Tuning a nanobody against aspartate 1-decarboxylase

The starting design is a 124-residue nanobody that sits across a helix and neighbouring strands of bacterial aspartate 1-decarboxylase. All structures and outcomes here are computed, so the verdicts reflect predictions and not measured affinities.

Target: MQEFMLKAKLHRATITHAELSYEGSLSIDQELMAAVGLREFERIHIYNINNGERFETYAIKAPGGSGTVGLNGAAARKGMVGDLIIIVSYCLVDAADLANYRPQIALLGSNNRIKEMIAG

Starting design: QVQLVESGGGLVQAGDSLTLSCAASGRTSSTRYMGWFRQHPGKEREFVASIDASDDSTYYADSVKGRFTISRDDVKNMVYLQMNSLKPEDTAVYYCAALTRYGGPYLSSNYDYWGQGTQVTVSS

This is the structural model for those sequences.
């Protein structure tokens, strides 16, 4: 039996860019993506803390160390530069693997630097 | 299964350079990250550097950025850590590690294969 589980979370990311002219996606500093095991083009869920919007998109890489968290395309209608968001992905985990399963979670601070890694 | 063997450690003076090597063997095709961790006396292992085998993206601890460079040679199944401008604070046992499962490169708990370690000692 498989369980639908939290896979990755970037908690309290600050939106740094909003660009309506691109395809709908979220640009994410690749060091942040790597920290929590997010892949480019992975489906992600966004929860905007400031305005309560919830939506789905996919992740694309931005340069490592840039601190970029950018709304692109239709997603740019769902928040503003400076808003705090939660970026989440989910996955299916076999029950046999649950004992050692840990989601990958990072709490972000100023300039989207990792404040704390939480191994679950 | 993956086997990892480190080499190249030693005693050097502050400001010197040193290259660590890690030979990987076994079922290396499933490896996503190859990385280096270090353990200071009496402390937990800490992240140093890692390289993503899929696209050669590199990741570094803040304490070593600009001084250390990780690289790999796919043909030889080797991973290298070039350590420049060494400081006494870099004194530690350095471990090569492989990540074949899910997870990011920064947490030691995500790595499932480890070498035995090589000592680096930097005297002032």
């Amino acid at each position: 039996m498989q369980e639908f589980m939290l896979k990755a979370k970037l908690h309290r990311a600050t939106i740094t860019h909003a660009e309506l002219s691109y395809e709908g996606s979220l640009s994410i500093d690749q060091e942040l993506m790597a920290a929590v095991g997010l892949r480019e083009f992975e489906r992600i869920h966004i929860y905007n803390i400031n305005n309560g919007e919830r939506f789905e998109t996919y992740a694309i890489k931005a340069p490592g160390g840039s601190g970029t968290v950018g709304l692109n395309g239709a997603a740019a209608r769902k928040g503003m530069v400076g808003d705090l968001i939660i970026i989440v992905s989910y996955c299916l985990v076999d029950a046999a693997d649950l004992a050692n399963y840990r989601p990958q979670i990072a709490l972000l601070g100023s300039n989207n630097r990792i404040k704390e890694m939480i191994a679950g | 299964q993956v086997q990892l063997v480190e080499s190249g450690g030693g005693l050097v003076q502050a400001g010197d350079s040193l290259t660590l090597s890690c030979a990987a063997s076994g079922r290396t095709s499933s490896t996503r990250y190859m990385g280096w961790f270090r353990q200071h006396p009496g402390k937990e292992r800490e992240f140093v550097a890692s390289i993503d085998a899929s696209d050669d993206s590199t990741y570094y601890a803040d304490s070593v950025k600009g001084r250390f460079t990780i690289s790999r040679d796919d043909v030889k199944n080797m991973v290298y850590l070039q350590m420049n401008s060494l400081k006494p604070e870099d004194t530690a046992v350095y471990y090569c590690a492989a990540l074949t499962r899910y997870g990011g490169p920064y947490l030691s708990s995500n790595y499932d294969y480890w070498g035995q370690g090589t000592q680096v000692t930097v005297s002032s």

Numbering is sequential along each chain, with no antibody scheme, and residues are the binder's unless marked as the target's.

Y59 in CDR2 rests on target E31 and A34 in the helix, while P105 and Y106 in CDR3 cover target A34 and A35. On the strands, Y102 meets target K7 and Q104, L107 meets target M117, and N110 hydrogen-bonds to target Q104. D55 and K65 form salt bridges with target K61 and E31, respectively. R32 in CDR1 lies near target R39.

1. Y59→I + G103→S replaces the ring on target E31 and A34 and a CDR3 glycine that grazes target G37 and Q104. Would this variant outperform the starting design? Prediction: no, it would underperform. No reliable pose emerges, and either substitution could be responsible.

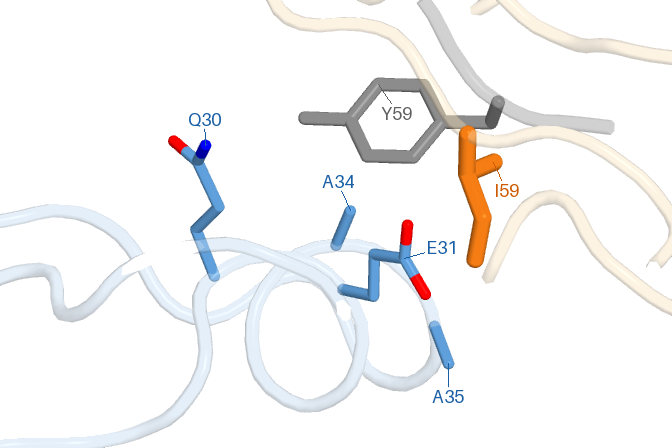
Y59→I beside target Q30, E31, A34 and A35, with the old side chain gray, the new one orange and target residues blue. Only one of the repeated predictions is pictured each time, with dashes for its possible hydrogen bonds; only those that persist from model to model count as bonds in the text.

2. L99→N makes a CDR3 residue polar at a position with no consistent target contact. In which direction does it push binding? Prediction: downward, with no clear placement on the target. Contacts do not explain this, though leucine may support the loop's shape.

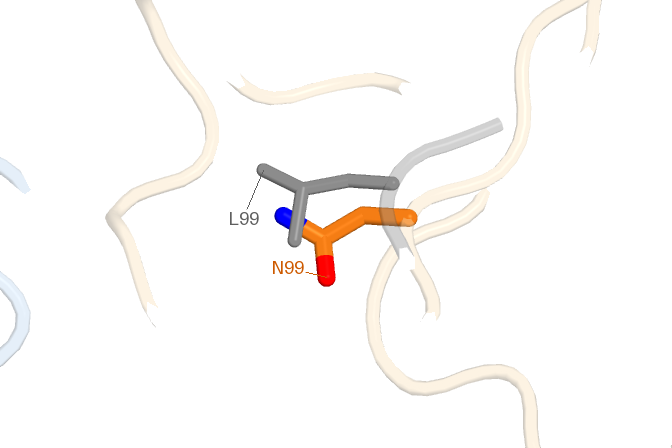
L99→N, with no target residue near enough to draw.

3. S57→T adds a methyl group to a CDR2 serine that brushes target K61. Is it affinity-enhancing, affinity-reducing or neutral? Prediction: affinity-reducing, so the starting design stays. The pose is uncertain, and so slight an original contact offers little explanation.

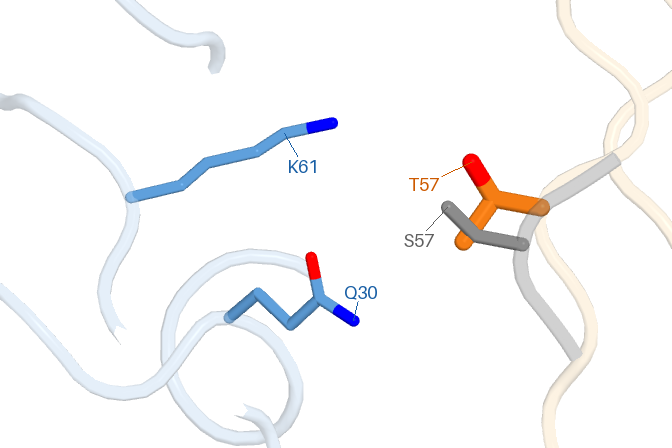
S57→T near target Q30 and K61.

4. Y33→W + P105→A changes two neighbours of target A34: a CDR1 tyrosine that just reaches it and a CDR3 proline that rests on it. How does affinity change? Prediction: it rises sharply, making this the best design so far, and both substitutions carry forward. W33 now lies against target A34, and A105 forms a backbone-to-backbone hydrogen bond with the same residue. R32 also gains hydrogen bonds to the backbone of target G37 and L38 and leans on target R39. The larger ring probably fills space over the small target alanine, while removing proline frees a backbone NH. Neither substitution can be credited alone.

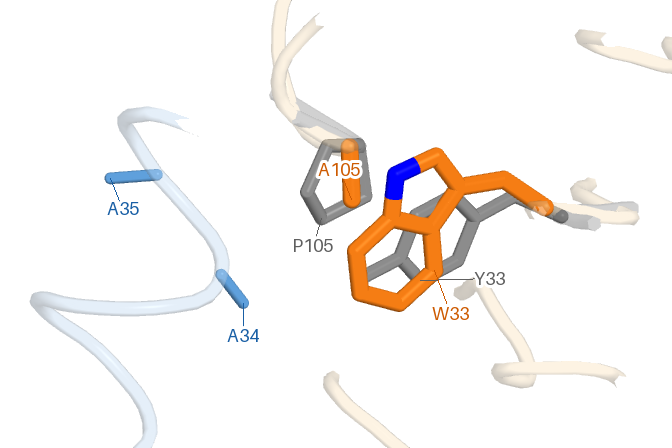
Y33→W + P105→A beside target A34 and A35.

5. G103→Y + L107→A enlarges the glycine near target G37 and Q104 and trims the leucine on target M117. What is the effect on binding? Prediction: strongly unfavourable against the best design so far, with no dependable pose. Crowding at 103, lost hydrophobic contact at 107, or both could be at work.

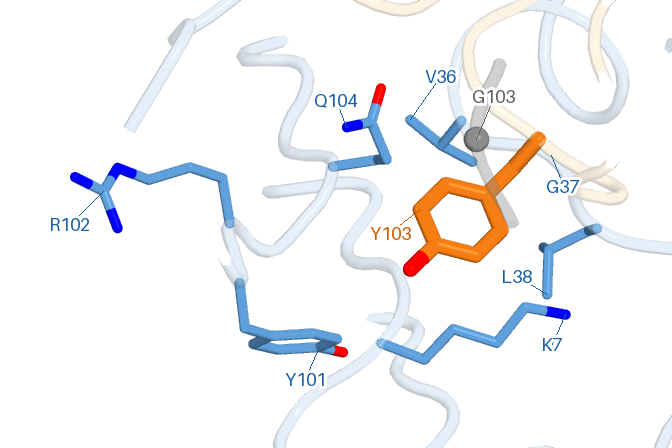
G103→Y overlaid on the earlier design's pose, near target K7, V36, G37 and Q104.

6. Y106→L replaces a tyrosine that covers target A34 and A35 and hydrogen-bonds to the backbone of target E31. Would it outperform the best design so far? Prediction: no, it would fall far short. L106 keeps only the contact with target A35, suggesting that this helix surface suits a broad ring tipped with a hydroxyl.

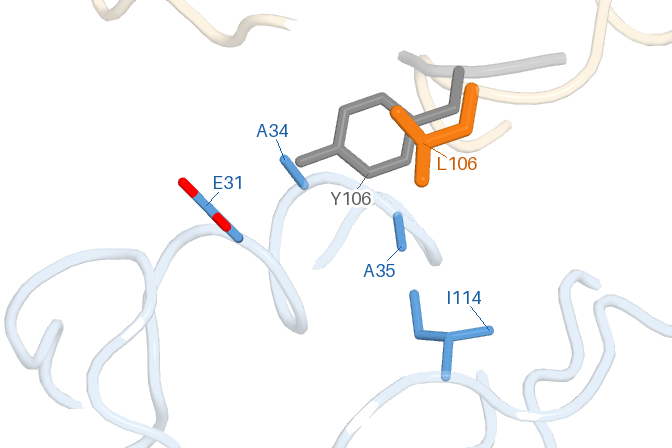
Y106→L beside target E31, A34, A35 and I114.

7. S54→I + Y106→R changes a CDR2 serine that skims target R39, along with that same tyrosine on the helix. Which way does binding move? Prediction: steeply downward, with no trustworthy pose. Losing the tyrosine may be enough, given variant 6, but the role of I54 is unresolved.

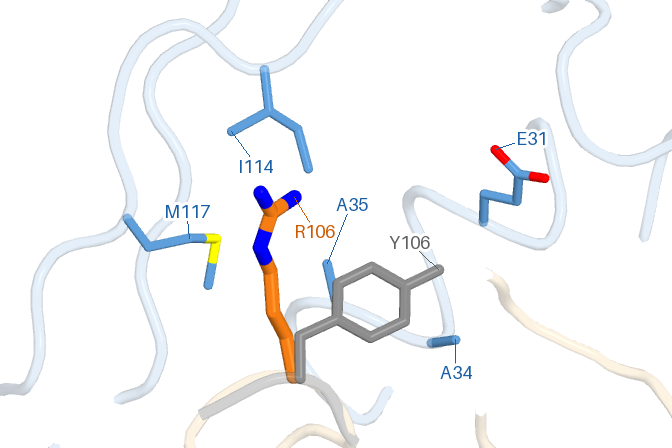
Y106→R near target E31, A34, A35, I114 and M117.

8. G104→Q + L107→S alters a CDR3 glycine whose backbone hydrogen-bonds to target Q104, plus the leucine on target M117. Does the pair enhance affinity, reduce it or leave it alone? Prediction: it greatly reduces affinity, and the binder's placement is unclear. Glutamine may distort the loop, and a small polar serine is probably a poor partner for methionine.

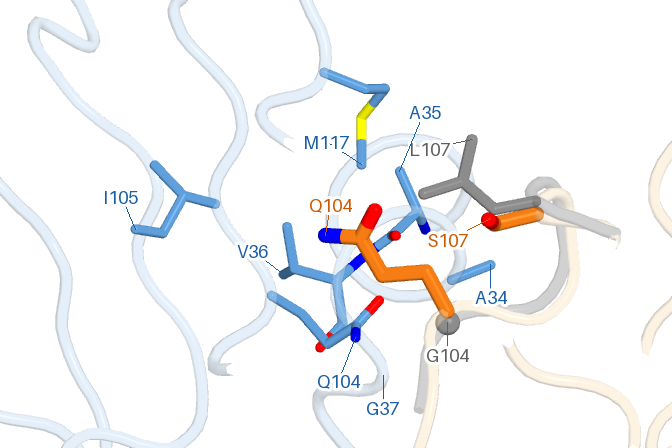
G104→Q + L107→S overlaid on the earlier pose, near target A35, Q104 and M117.

9. Y102→W + G104→R changes that glycine again, along with a tyrosine that now contacts target Y101, R102 and Q104 and hydrogen-bonds to the backbone of target R102. What happens to affinity? Prediction: it falls sharply, with no reliable pose. Both replacements add bulk, and tryptophan lacks the hydroxyl, so either could disrupt the loop's hydrogen bonds.

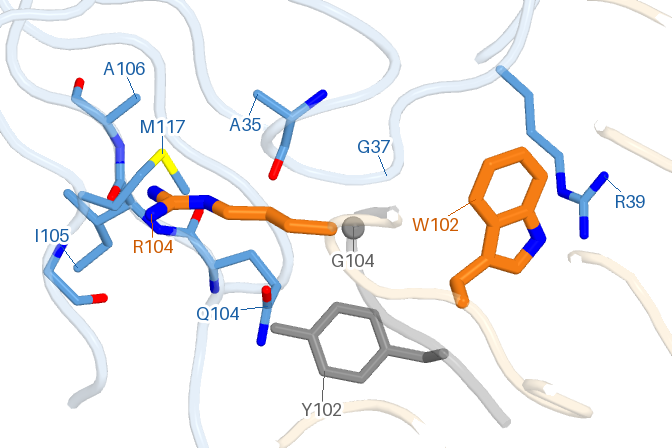
Y102→W + G104→R overlaid on the earlier pose, near target G37, R39, Q104 and M117.

10. S57→W + G103→S replaces a serine now hydrogen-bonded to target K61 and the glycine near target G37 and Q104. How is binding affected? Prediction: it suffers badly. W57 lies against target Q30 and K61, and S103 against target Q104, but Y102 leaves target Y101 and G104 loses its bond to target Q104. The added packing apparently cannot make up for the hydrogen bonds lost at 57 and 104.

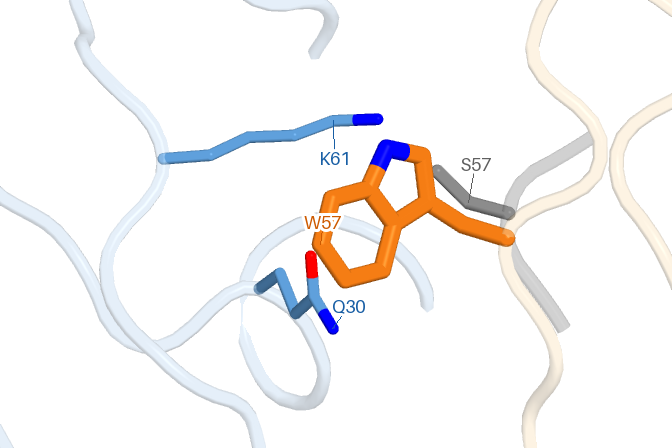
S57→W beside target Q30 and K61.

11. G103→N changes only that glycine, with its light touch on target G37 and Q104. Would it beat the best design so far? Prediction: no, it would do far worse, with no settled pose. The loop may need glycine's small size or its unusual backbone angles.

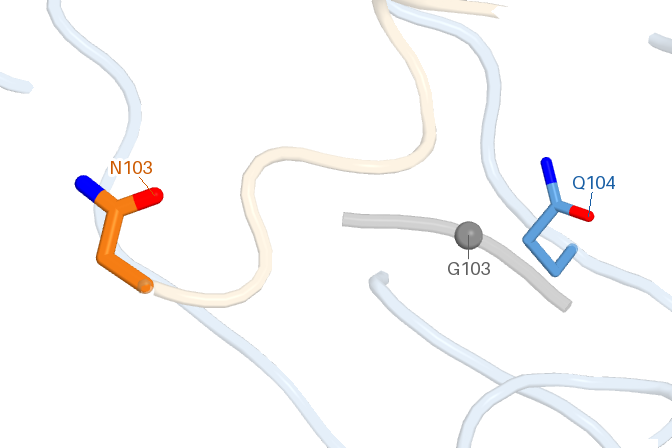
G103→N overlaid on the earlier pose, beside target Q104.

12. N110→S shortens the CDR3 residue that hydrogen-bonds to target Q104. In which direction does it push binding? Prediction: far downward. The pose is uncertain, but serine may be too short to keep the bond.

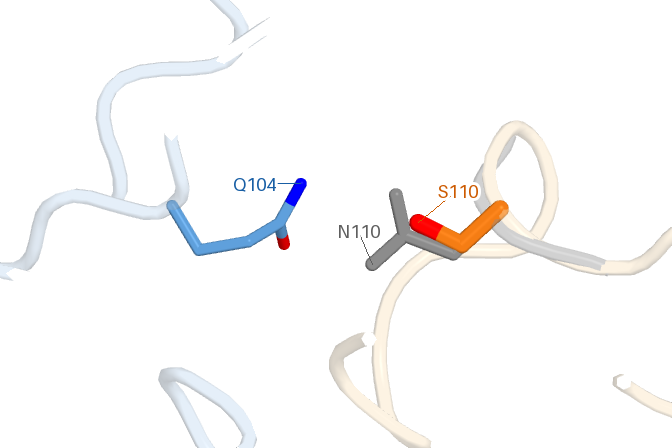
N110→S overlaid on the earlier pose, beside target Q104.

13. N110→Q keeps an amide at this contact with target Q104 but lengthens the side chain by one carbon. Is it enhancing, reducing or neutral? Prediction: strongly affinity-reducing, with no dependable pose. Together with the serine result, this suggests that asparagine's exact reach matters.

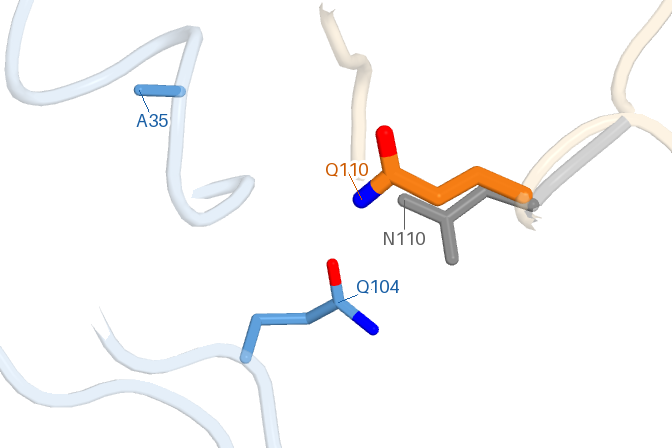
N110→Q overlaid on the earlier pose, near target A35 and Q104.

14. Y59→E puts an acid in place of the ring now spanning target Q30, E31 and A34. How does affinity change? Prediction: it drops steeply, and no clear pose emerges. Glutamate gives up the flat packing surface and is probably repelled by target E31.

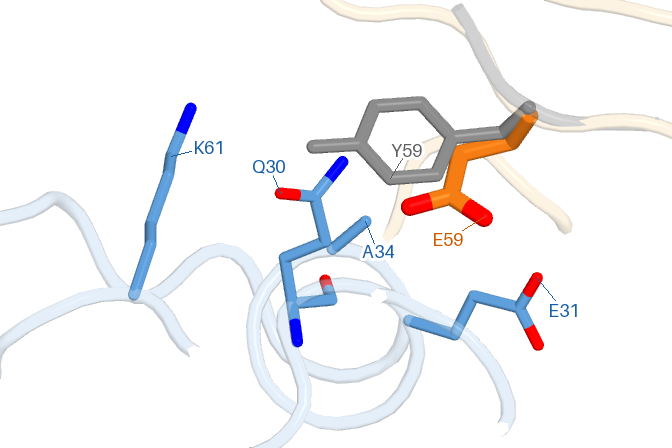
Y59→E overlaid on the earlier pose, near target Q30, E31, A34 and K61.

15. G103→Y, this time alone, replaces the glycine beside target G37 and Q104. What is the effect on binding? Prediction: strongly unfavourable, with no reliable placement. This substitution could therefore account for variant 5 without L107→A, and it fits the idea that the loop tolerates side chains poorly here.

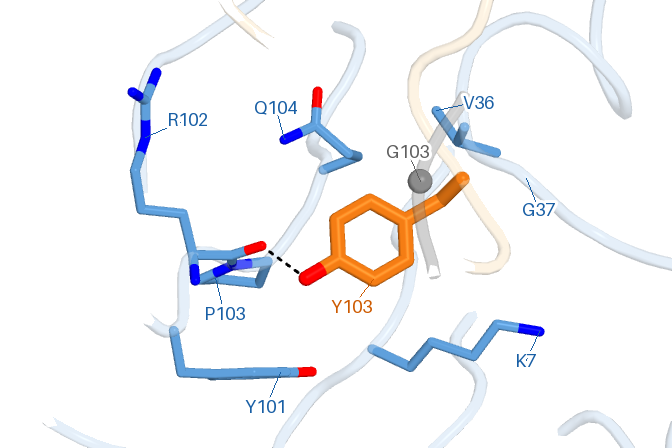
G103→Y among target K7, V36, G37, Y101 and Q104.

16. R32→F replaces the CDR1 arginine that hydrogen-bonds to the backbone of target G37 and L38 and lies against target R39. Would it outperform the best design so far? Prediction: yes, and the substitution carries forward. F32 rests on target G37 and R39. Y102 leaves target Y101 but gains contact with target V36 and G37, including a hydrogen bond to the V36 backbone. Swapping a positive charge for a neutral ring beside the target's arginine probably outweighs the hydrogen bonds given up.

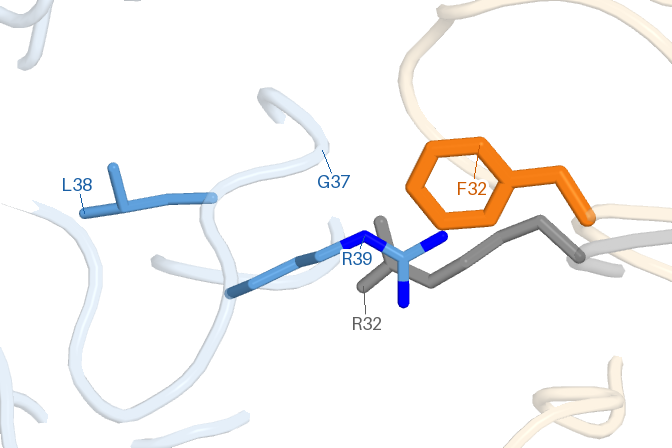
R32→F beside target G37, L38 and R39.

17. G104→A adds a methyl group to the glycine whose backbone bonds to target Q104. Which way does binding move? Prediction: sharply downward from the best design so far, with no trustworthy pose. Even a small side chain seems to crowd or reshape the loop, consistent with the variants carrying glutamine or arginine here.

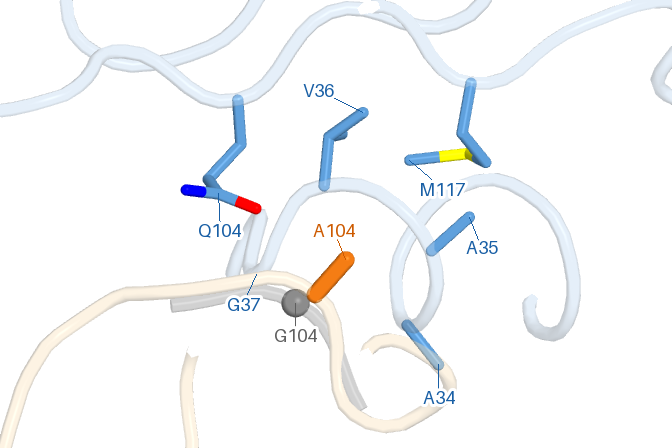
G104→A overlaid on the earlier pose, near target A35, V36, G37 and Q104.

The best design overall carries R32→F + Y33→W + P105→A. Its interface is confidently modelled, and it is predicted to bind far better than the start.

Final design: QVQLVESGGGLVQAGDSLTLSCAASGRTSSTFWMGWFRQHPGKEREFVASIDASDDSTYYADSVKGRFTISRDDVKNMVYLQMNSLKPEDTAVYYCAALTRYGGAYLSSNYDYWGQGTQVTVSS

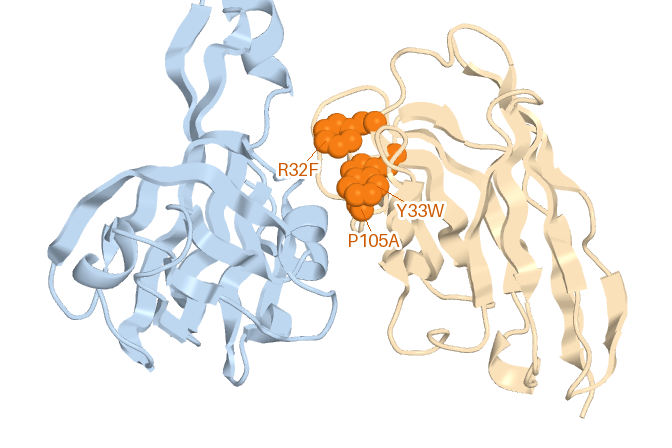
The final complex, with the target pale blue, the binder pale orange and side chains that differ from the start as orange spheres.

What does this target want from a binder? The predictions favor aromatic side chains over its helix: W33, Y59 and Y106 surround target A34, while A105 offers it a backbone hydrogen bond. W33 and A105 are supported only as a pair. Beside target R39, they favor phenylalanine over arginine at position 32. Around target Q104, they favor glycines at 103 and 104 and asparagine at 110.

The final model also places Y102 against target K7, V36, G37 and Q104, and L107 on target M117. S57 hydrogen-bonds to target K61, and D55, D62 and K65 form salt bridges with target K61, R113 and E31, respectively. Of these positions, only 57 is tested alone, with serine preferred to threonine. The predictions argue against adding side chains at 103 or 104, changing the reach at 110, or trading the rings at 59 and 106 for aliphatic or charged residues.